# A nanobody interface on the ribonuclease P protein

A site that mixes hydrophobic side chains, charged groups and exposed backbone poses a chemical problem: a binder must cover the greasy parts without stranding their polar neighbours away from water. Here that site lay on two helices and the adjoining loops of the ribonuclease P protein component from a Saprospiraceae bacterium, and the binder was a nanobody. Every structure and binding outcome below was predicted by computer, and none was measured.

Target sequence: MADVSHRHKFPATLRLKSKKQIASLFTNKVSVFNHPLLLKYNIEPIDGLPQVAFSVSKKLFKSAVIRNHIKRKMLESYRLEWRDHLIDIGPQKLVVMWIYIGKTDLDYCEIRSGMVKAMKELNRRVLDFEPKKL

Starting nanobody: EVQLVESGGGVVQPGGSLRLSCVASRILDDKSIMAWYRQTPGNQRDWLATISGRGKTRYADSVKGRFTVSRDNAKNTVYLQMNSLRPEDTALYYCRDYEYVYWGQGTLVTVSS

This is the structural model for those sequences.
Amino acid sequence: MADVSHRHKFPATLRLKSKKQIASLFTNKVSVFNHPLLLKYNIEPIDGLPQVAFSVSKKLFKSAVIRNHIKRKMLESYRLEWRDHLIDIGPQKLVVMWIYIGKTDLDYCEIRSGMVKAMKELNRRVLDFEPKKL
Amino acid sequence: EVQLVESGGGVVQPGGSLRLSCVASRILDDKSIMAWYRQTPGNQRDWLATISGRGKTRYADSVKGRFTVSRDNAKNTVYLQMNSLRPEDTALYYCRDYEYVYWGQGTLVTVSS
């Protein structure tokens, strides 16, 4: 088995930073729901490893400390699970945003379990996706 | 515990064909996603092909048109038909089951004159 520390590195290049790409996730209507998470995704025609962003609603959680705690749990879950659970999609790049939609701050294990289940459903949807020609 | 057993590897001349099999110890159904990878010494495993539970397939550019992935759920088996083999295809070939995060043991393919 590969060295765990190398497999779980999370360099900045894996973070979705483009405001344009983030905005486009909210204009398409594809999403995956698995409590406590909503996953929005898109497939870009540029080859690359998946890029990811995280969001926690200011409406549901007024405290920045609580929102950052939830974001840290989502990030840690993603960091540990994505290589094992997200499929390879060929010469394309998956862009994803994880949105916490639970009404309470759930335990790490519950968040991690929900994320793995959402990844499995994402895999099924992405394989059926036909990239549109421009 | 889910186990994957690859077979069908061997020595073949350039331009030849081989058919690899991967037998899963679990029932494969229309939600099962299976894939083939290969690995040369000192390198990461390279993705080759994926097949969804409904039979949708995707291929890496390096093998598109030469390799065909298929499945027979009644036999819990996924296949990789490899045609027009090249020396660069020499590698250890692995099956992967995305449901249970398992890899097979691999089957060796050597393309040599």
């Amino acid at each position: 088995m590969a060295d765990v520390s190398h497999r779980h590195k999370f360099p900045a290049t894996l973070r979705l930073k483009s405001k344009k790409q983030i905005a486009s996730l909210f204009t398409n209507k594809v999403s995956v729901f698995n409590h406590p998470l909503l996953l929005k995704y898109n497939i870009e025609p540029i080859d690359g490893l998946p890029q990811v962003a995280f969001s926690v609603s200011k409406k549901l959680f007024k405290s920045a400390v609580i929102r950052n705690h939830i974001k840290r749990k989502m990030l840690e879950s993603y960091r540990l699970e994505w290589r094992d659970h997200l499929i390879d999609i060929g010469p394309q790049k998956l862009v994803v945003m994880w949105i916490y939609i639970g009404k309470t701050d759930l335990d790490y294990c519950e968040i991690r379990s929900g994320m793995v289940k959402a990844m499995k459903e994402l895999n099924r949807r992405v394989l059926d996706f036909e990239p549109k020609k421009l | 515990e889910v186990q994957l057993v690859e077979s069908g590897g061997g020595v073949v001349q350039p331009g030849g064909s081989l058919r690899l099999s991967c037998v899963a110890s679990r029932i494969l159904d229309d939600k099962s996603i299976m894939a083939w990878y290969r690995q040369t010494p000192g390198n990461q495993r390279d993705w080759l092909a994926t097949i969804s539970g409904r039979g949708k397939t995707r291929y890496a550019d390096s093998v598109k048109g030469r390799f065909t992935v298929s499945r027979d759920n009644a036999k819990n088996t996924v296949y990789l038909q490899m045609n027009s083999l090249r020396p660069e295809d020499t590698a250890l070939y692995y099956c992967r089951d995305y449901e249970y995060v398992y890899w097979g043991q691999g089957t060796l393919v050597t393309v040599s004159s």

Residues were numbered sequentially along each chain, without an antibody numbering scheme. Each step made a mutation in the baseline, meaning the best design so far, and was judged against it.

## CDR2 and CDR3 against the target's helices and loops

Step 1 made Ser52Tyr in CDR2, and predicted binding was sharply reduced. The small serine had rested against the target's Leu127, whereas the tyrosine variant could not be placed on the target with confidence. A phenol ring needs much more room than a hydroxyl, so crowding was a likely cause.

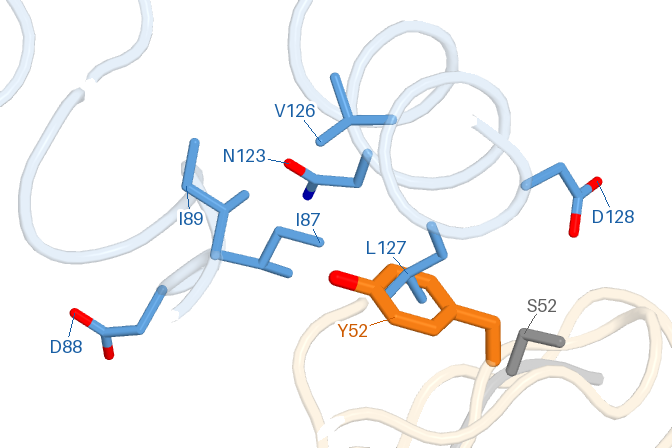
Ser52Tyr laid onto the earlier design's pose, with the old side chain gray, the new one orange, and target residues including Ile89, Leu127 and Asp128 blue. Here and below, any dashes link polar atoms that lie close in one sampled model; only those that persist from model to model count as bonds in the text.

Step 2, Arg96Pro in CDR3, also greatly reduced predicted binding. The arginine had hydrogen-bonded to the backbone of the target's Arg83 and Asp84, and with proline no reliable complex emerged. Proline cannot donate hydrogen bonds and also restricts its own backbone, and either property could have mattered.

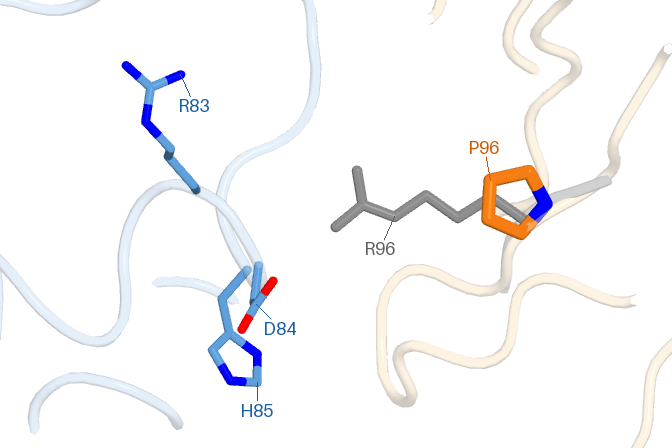
Arg96Pro laid onto the earlier pose, beside the target's Arg83, Asp84 and His85.

With Tyr98Arg in CDR3, step 3, predicted binding fell steeply. The tyrosine had lain against the target's Ile87, while the arginine variant found no convincing way to dock. A flexible, charged side chain was probably a poor substitute for an aromatic ring beside this hydrophobic residue.

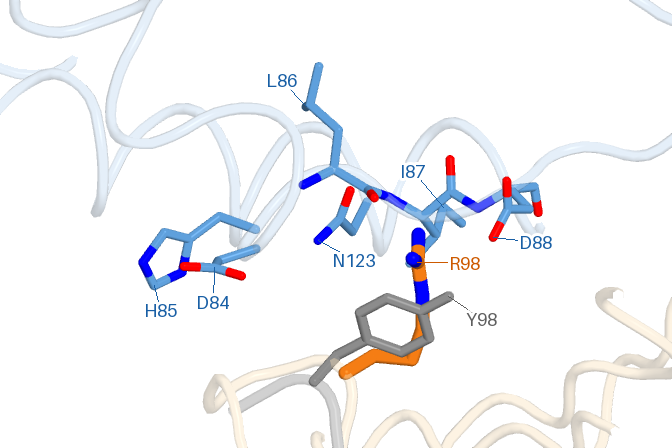
Tyr98Arg superimposed on the earlier pose, near the target's Leu86, Ile87 and Asp88.

## CDR1 and CDR3 at the helix surfaces

Step 4 introduced Ile33Val in CDR1 and improved predicted binding. Isoleucine had pressed against the target's Asn123, Arg124 and Leu127. Valine, one carbon smaller, only grazed those residues and Ile87. Elsewhere, the binder's Glu99 gained a salt bridge to the target's Arg124, while the binder's Arg96 lost its hydrogen bond to the backbone of the target's Arg83.

The smaller side chain may have let the surfaces settle into a better charge pairing, so that lighter contact at one position benefited the whole interface. Val33 was carried forward in the new baseline.

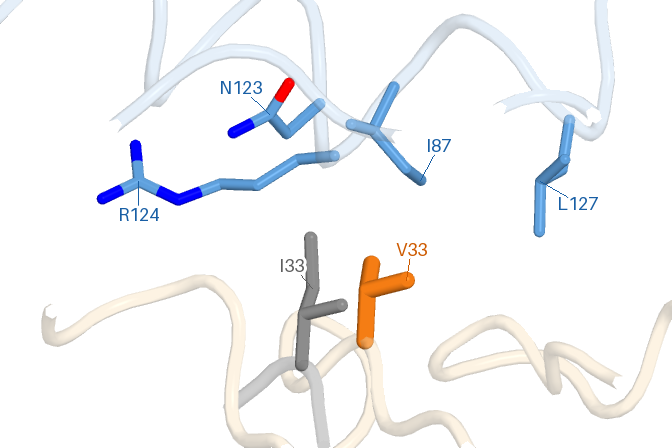
Ile33Val with the target's Ile87, Asn123, Arg124 and Leu127.

In step 5, Val101Gly in CDR3 strongly reduced predicted binding. Valine had sat against the target's Asp84, and without it the nanobody's placement became uncertain. Glycine removes the side chain and gives the backbone more freedom, so the mutation may have cost both contact surface and loop order.

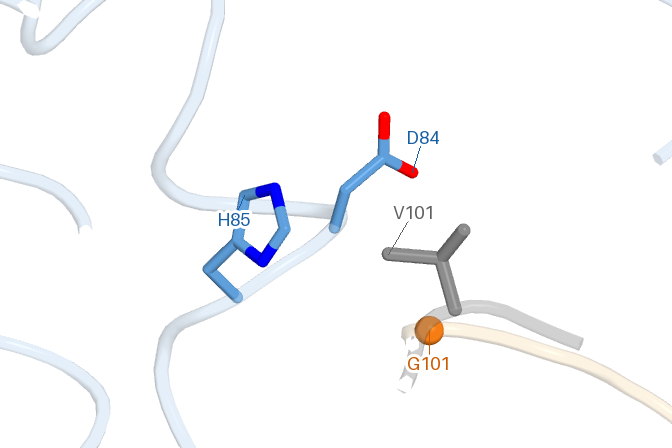
Val101Gly beside the target's Asp84 and His85.

## The target's loop around Ile87 and Ile89

Step 6 brought Arg58Ile into CDR2, and predicted binding was greatly improved. In the baseline, the arginine had touched the target's Leu127 and hydrogen-bonded to its Gln92 and the backbone of its Ile89. Isoleucine gave up those bonds and nestled against Ile89 and Leu127. Other parts of CDR2 now engaged the target's Asp128: the binder's Ser52 hydrogen-bonded to it, and the binder's Arg54 both leaned on it and bonded to it through the backbone.

A branched hydrocarbon suits two hydrophobic neighbours, whereas exposed hydrogen bonds often add little because water competes for them. The gain plausibly came from that better match together with closer seating of CDR2. The baseline now carried Ile33Val + Arg58Ile.

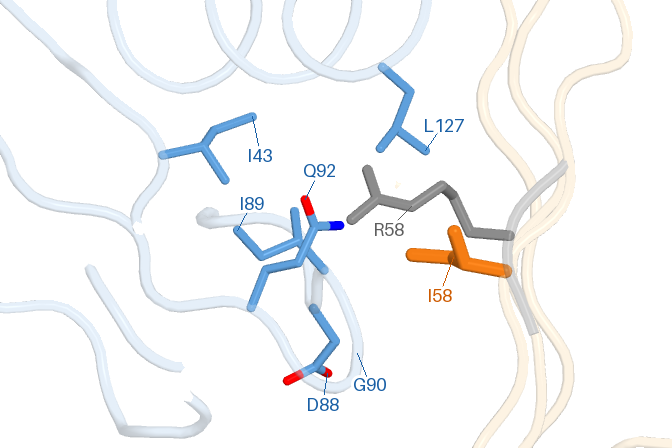
Arg58Ile among target residues including Ile89, Gln92 and Leu127.

Tyr98Met in CDR3, step 7, reduced predicted binding by a wide margin. In this baseline the tyrosine both contacted the target's Ile87 and hydrogen-bonded to the backbone of its Asp88. Methionine kept only the Ile87 contact. Over in CDR2, Ser52 and Arg54 lost their hydrogen bonds to the target's Asp128, and Arg54 parted from the target's Phe129. Hydrophobicity alone seemed insufficient here, perhaps because tyrosine's rigid ring and hydroxyl helped to orient the whole nanobody.

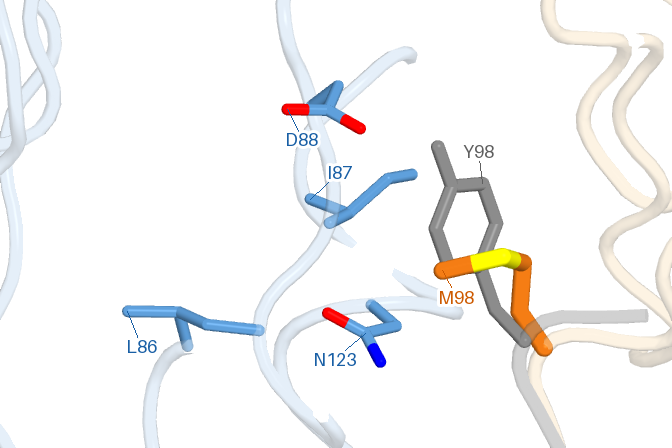
Tyr98Met with the target's Leu86, Ile87, Asp88 and Asn123.

## Along the target helix from Lys120 to Asp128

Step 8 placed Ser52Lys in CDR2, with a large reduction in predicted binding. Serine had been touching the target's Leu127 and hydrogen-bonding to its Asp128, and the lysine variant yielded no trustworthy arrangement. A positive charge near an aspartate can look attractive, but the side chain must also fit. Together with the tyrosine result, this suggested that position 52 had little room to spare.

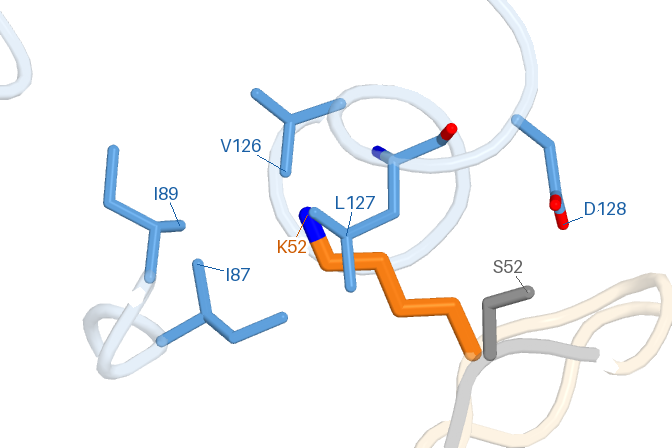
Ser52Lys laid onto the earlier pose, near the target's Ile89, Leu127 and Asp128.

The neighbouring mutation Gly53His, step 9, reduced predicted binding. Glycine had only brushed the target's Asp128, and histidine made similarly faint contact with Asp128 and Arg124. The binder's Arg54 gained a salt bridge to Asp128 but lost its backbone hydrogen bond to that residue and its contact with the target's Phe129. Histidine may have shifted the CDR2 turn at a cost that the new charge pair did not repay.

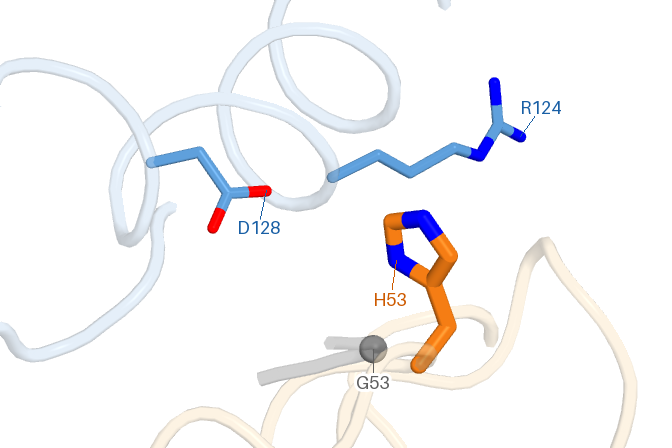
Gly53His beside the target's Arg124 and Asp128.

After Lys31Asp in CDR1, step 10, predicted binding was again reduced. Both lysine and aspartate lay against the target's Arg124, and the new negative charge formed no salt bridge with it. The binder's Lys56 gained a hydrogen bond to the backbone of the target's Leu127, while the binder's Arg54 lost its backbone bond to the target's Asp128 and its contact with Phe129. The local contacts did not explain the result, although the changes in CDR2 may have contributed.

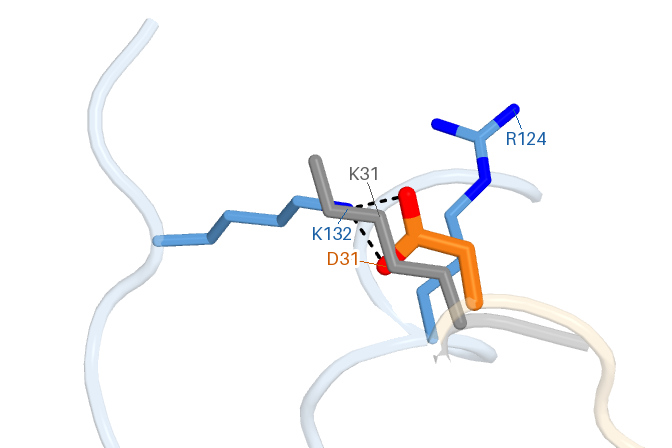
Lys31Asp with the target's Arg124 and Lys132.

Step 11, Glu99Trp in CDR3, severely reduced predicted binding. The glutamate had formed a salt bridge with the target's Arg124 and a backbone hydrogen bond to its Lys120. With tryptophan, no dependable complex was predicted. An acid complements this basic stretch of helix, and a large neutral ring would lose that pairing and possibly crowd the surface.

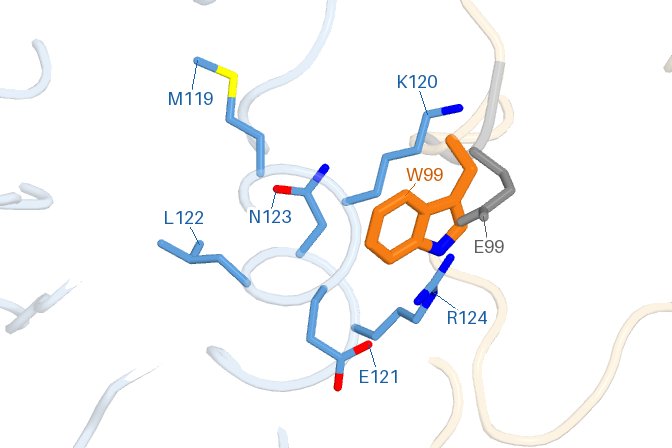
Glu99Trp superimposed on the earlier pose, along target residues Met119 to Arg124.

## Around the target's Asp84 and Leu127

Step 12 repeated Val101Gly, now with Ile58 in the binder, and predicted binding was reduced. Valine's contact with the target's Asp84 disappeared, and glycine made no consistent contact in its place. The penalty was milder than in step 5, possibly because the reseated CDR2 helped to hold the complex together, but both backgrounds favored valine.

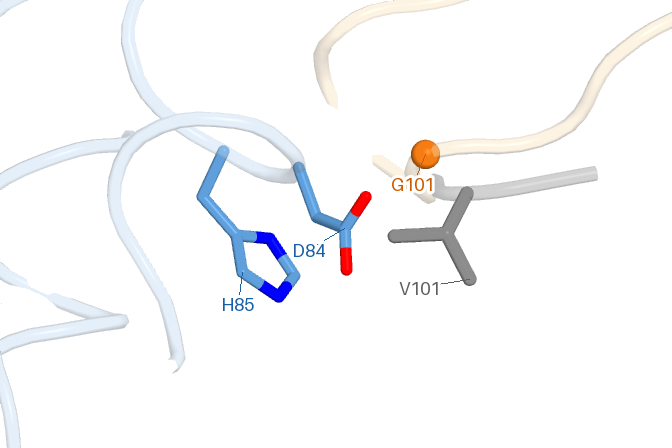
Val101Gly next to the target's Asp84 and His85.

Lys56Arg in CDR2, step 13, left predicted binding essentially unchanged. Lysine had skimmed the target's Leu127 and Asp128, while arginine reached the backbone of Leu127 with a hydrogen bond. The charge was conserved, and the added bond may have been worth little more than the bond to water that it replaced. The baseline kept Lys56.

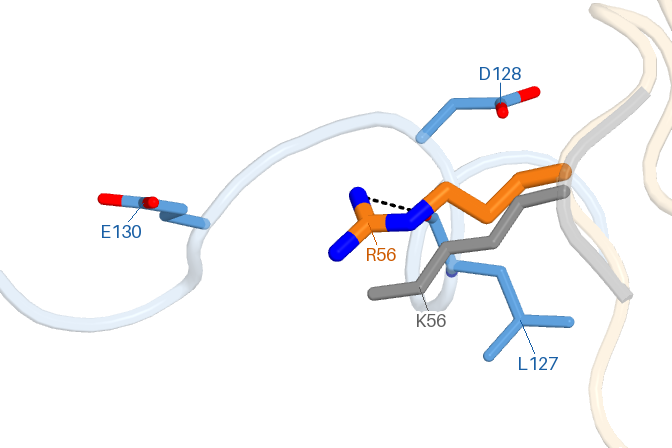
Lys56Arg near the target's Leu127, Asp128 and Glu130.

In step 14, Arg96Tyr in CDR3 reduced predicted binding. Like arginine, tyrosine hydrogen-bonded to the backbone of the target's Asp84, and the binder's Tyr98 gained contact with the target's Leu86. However, the binder's Arg54 lost its backbone bond to the target's Asp128. Keeping the local hydrogen bond was therefore not enough, and arginine's charge or flexibility may have better suited this acidic neighbourhood.

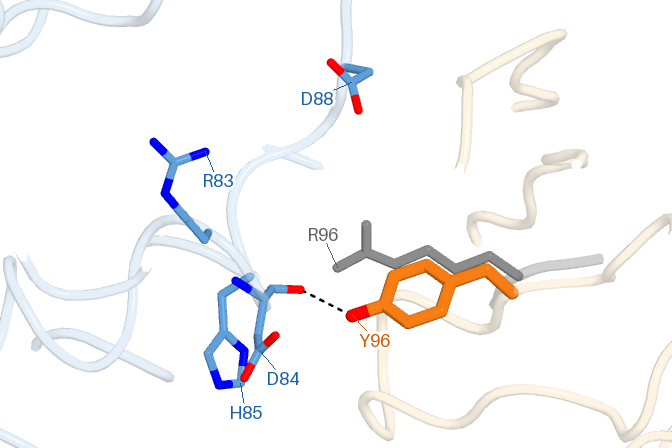
Arg96Tyr with the target's Arg83, Asp84, His85 and Asp88.

## CDR1 and CDR2 from the target's Asn123 to Phe129

Step 15 reversed a CDR2 charge with Arg54Glu, which reduced predicted binding. Arginine had rested on the target's Asp128 and Phe129 and made a backbone hydrogen bond to Asp128. Glutamate still touched Asp128 but lost the other interactions and brought like charges close together. Repulsion probably added to the cost of the missing contacts.

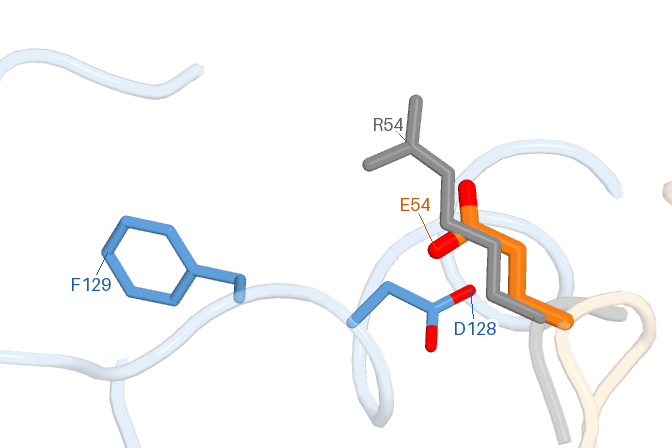
Arg54Glu beside the target's Asp128 and Phe129.

Val33Ile, step 16, restored the original CDR1 residue, and predicted binding was sharply reduced. Valine's glancing contacts with the target's Ile87, Asn123 and Arg124 gave way to firmer packing against Asn123, Arg124 and Leu127, and the binder's Arg96 gained packing against the target's Asp84. Yet the binder's Arg54 lost its backbone bond to the target's Asp128 and its contact with Phe129, and the binder's Tyr98 lost its bond to the backbone of the target's Asp88. In agreement with step 4, the extra carbon seemed to act as a wedge, tightening one spot while disturbing others.

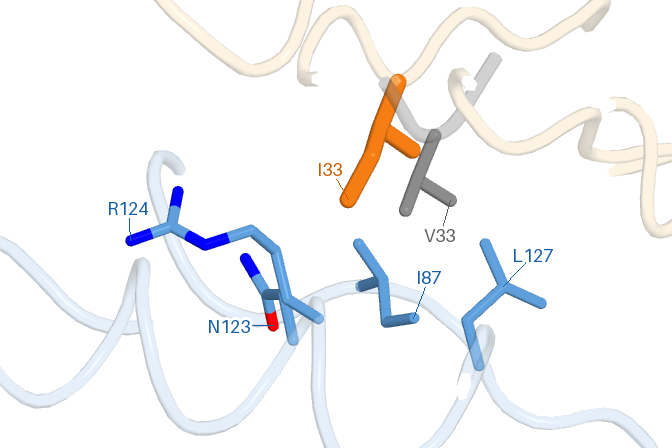
Val33Ile with the target's Ile87, Asn123, Arg124 and Leu127.

With Arg54Tyr in CDR2, step 17, predicted binding was reduced. Tyrosine made only a faint contact with the target's Asp128, keeping neither arginine's backbone hydrogen bond nor its contact with the target's Phe129. Because a neutral residue also fell short, repulsion could not be the whole explanation at position 54. Arginine's reach and positive charge probably both helped.

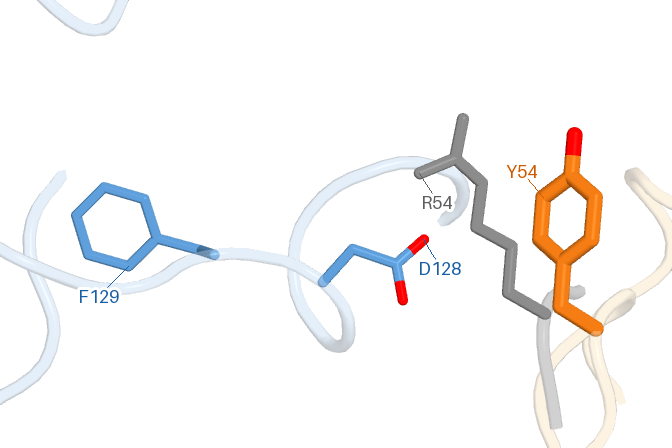
Arg54Tyr beside the target's Asp128 and Phe129.

## The interface as a whole

The best design was the baseline established in step 6, Ile33Val + Arg58Ile. Its predicted binding was greatly improved over the start, although its interface was modelled with only moderate confidence.

Final nanobody: EVQLVESGGGVVQPGGSLRLSCVASRILDDKSVMAWYRQTPGNQRDWLATISGRGKTIYADSVKGRFTVSRDNAKNTVYLQMNSLRPEDTALYYCRDYEYVYWGQGTLVTVSS

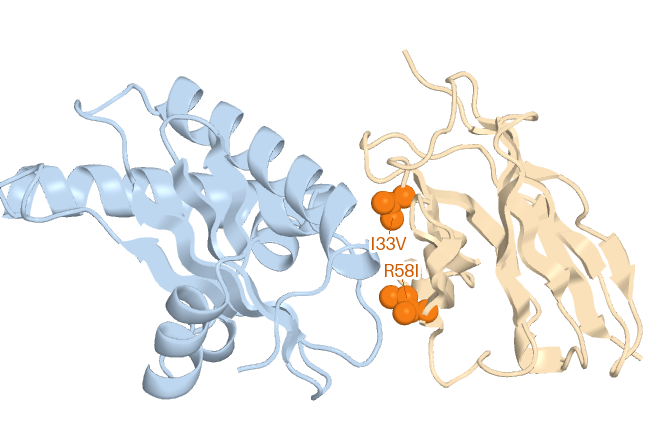
The whole final complex, with the target pale blue, the binder pale orange, and the side chains that differ from the start, Val33 and Ile58, as orange spheres.

The predictions favored a binder that matched this target's hydrophobic patch with side chains of the proper size: isoleucine at position 58 against the target's Ile89 and Leu127, and the smaller valine at position 33. Near the target's Asp128, they favored a CDR2 with a small hydrogen-bonding serine at 52, glycine at 53 and arginine at 54. Binder position 56 accepted either lysine or arginine, and position 31 did better with lysine than with aspartate.

In CDR3, the preferred residues were Arg96 and Val101 at the target's Asp84, Tyr98 offering a ring and a hydrogen bond to the target's Ile87 and Asp88, and an acidic Glu99 opposite the target's Arg124. The binder's framework residues Tyr37 and Trp47 also met the target's Asp88 loop, but were never varied.

The predictions disfavored extra bulk at binder positions 33, 52 and 53, glutamate or tyrosine at 54, and every replacement tried in CDR3. Above all, they argued against buying a new local contact at the expense of the hydrogen bonds between CDR2 and the target's Asp128.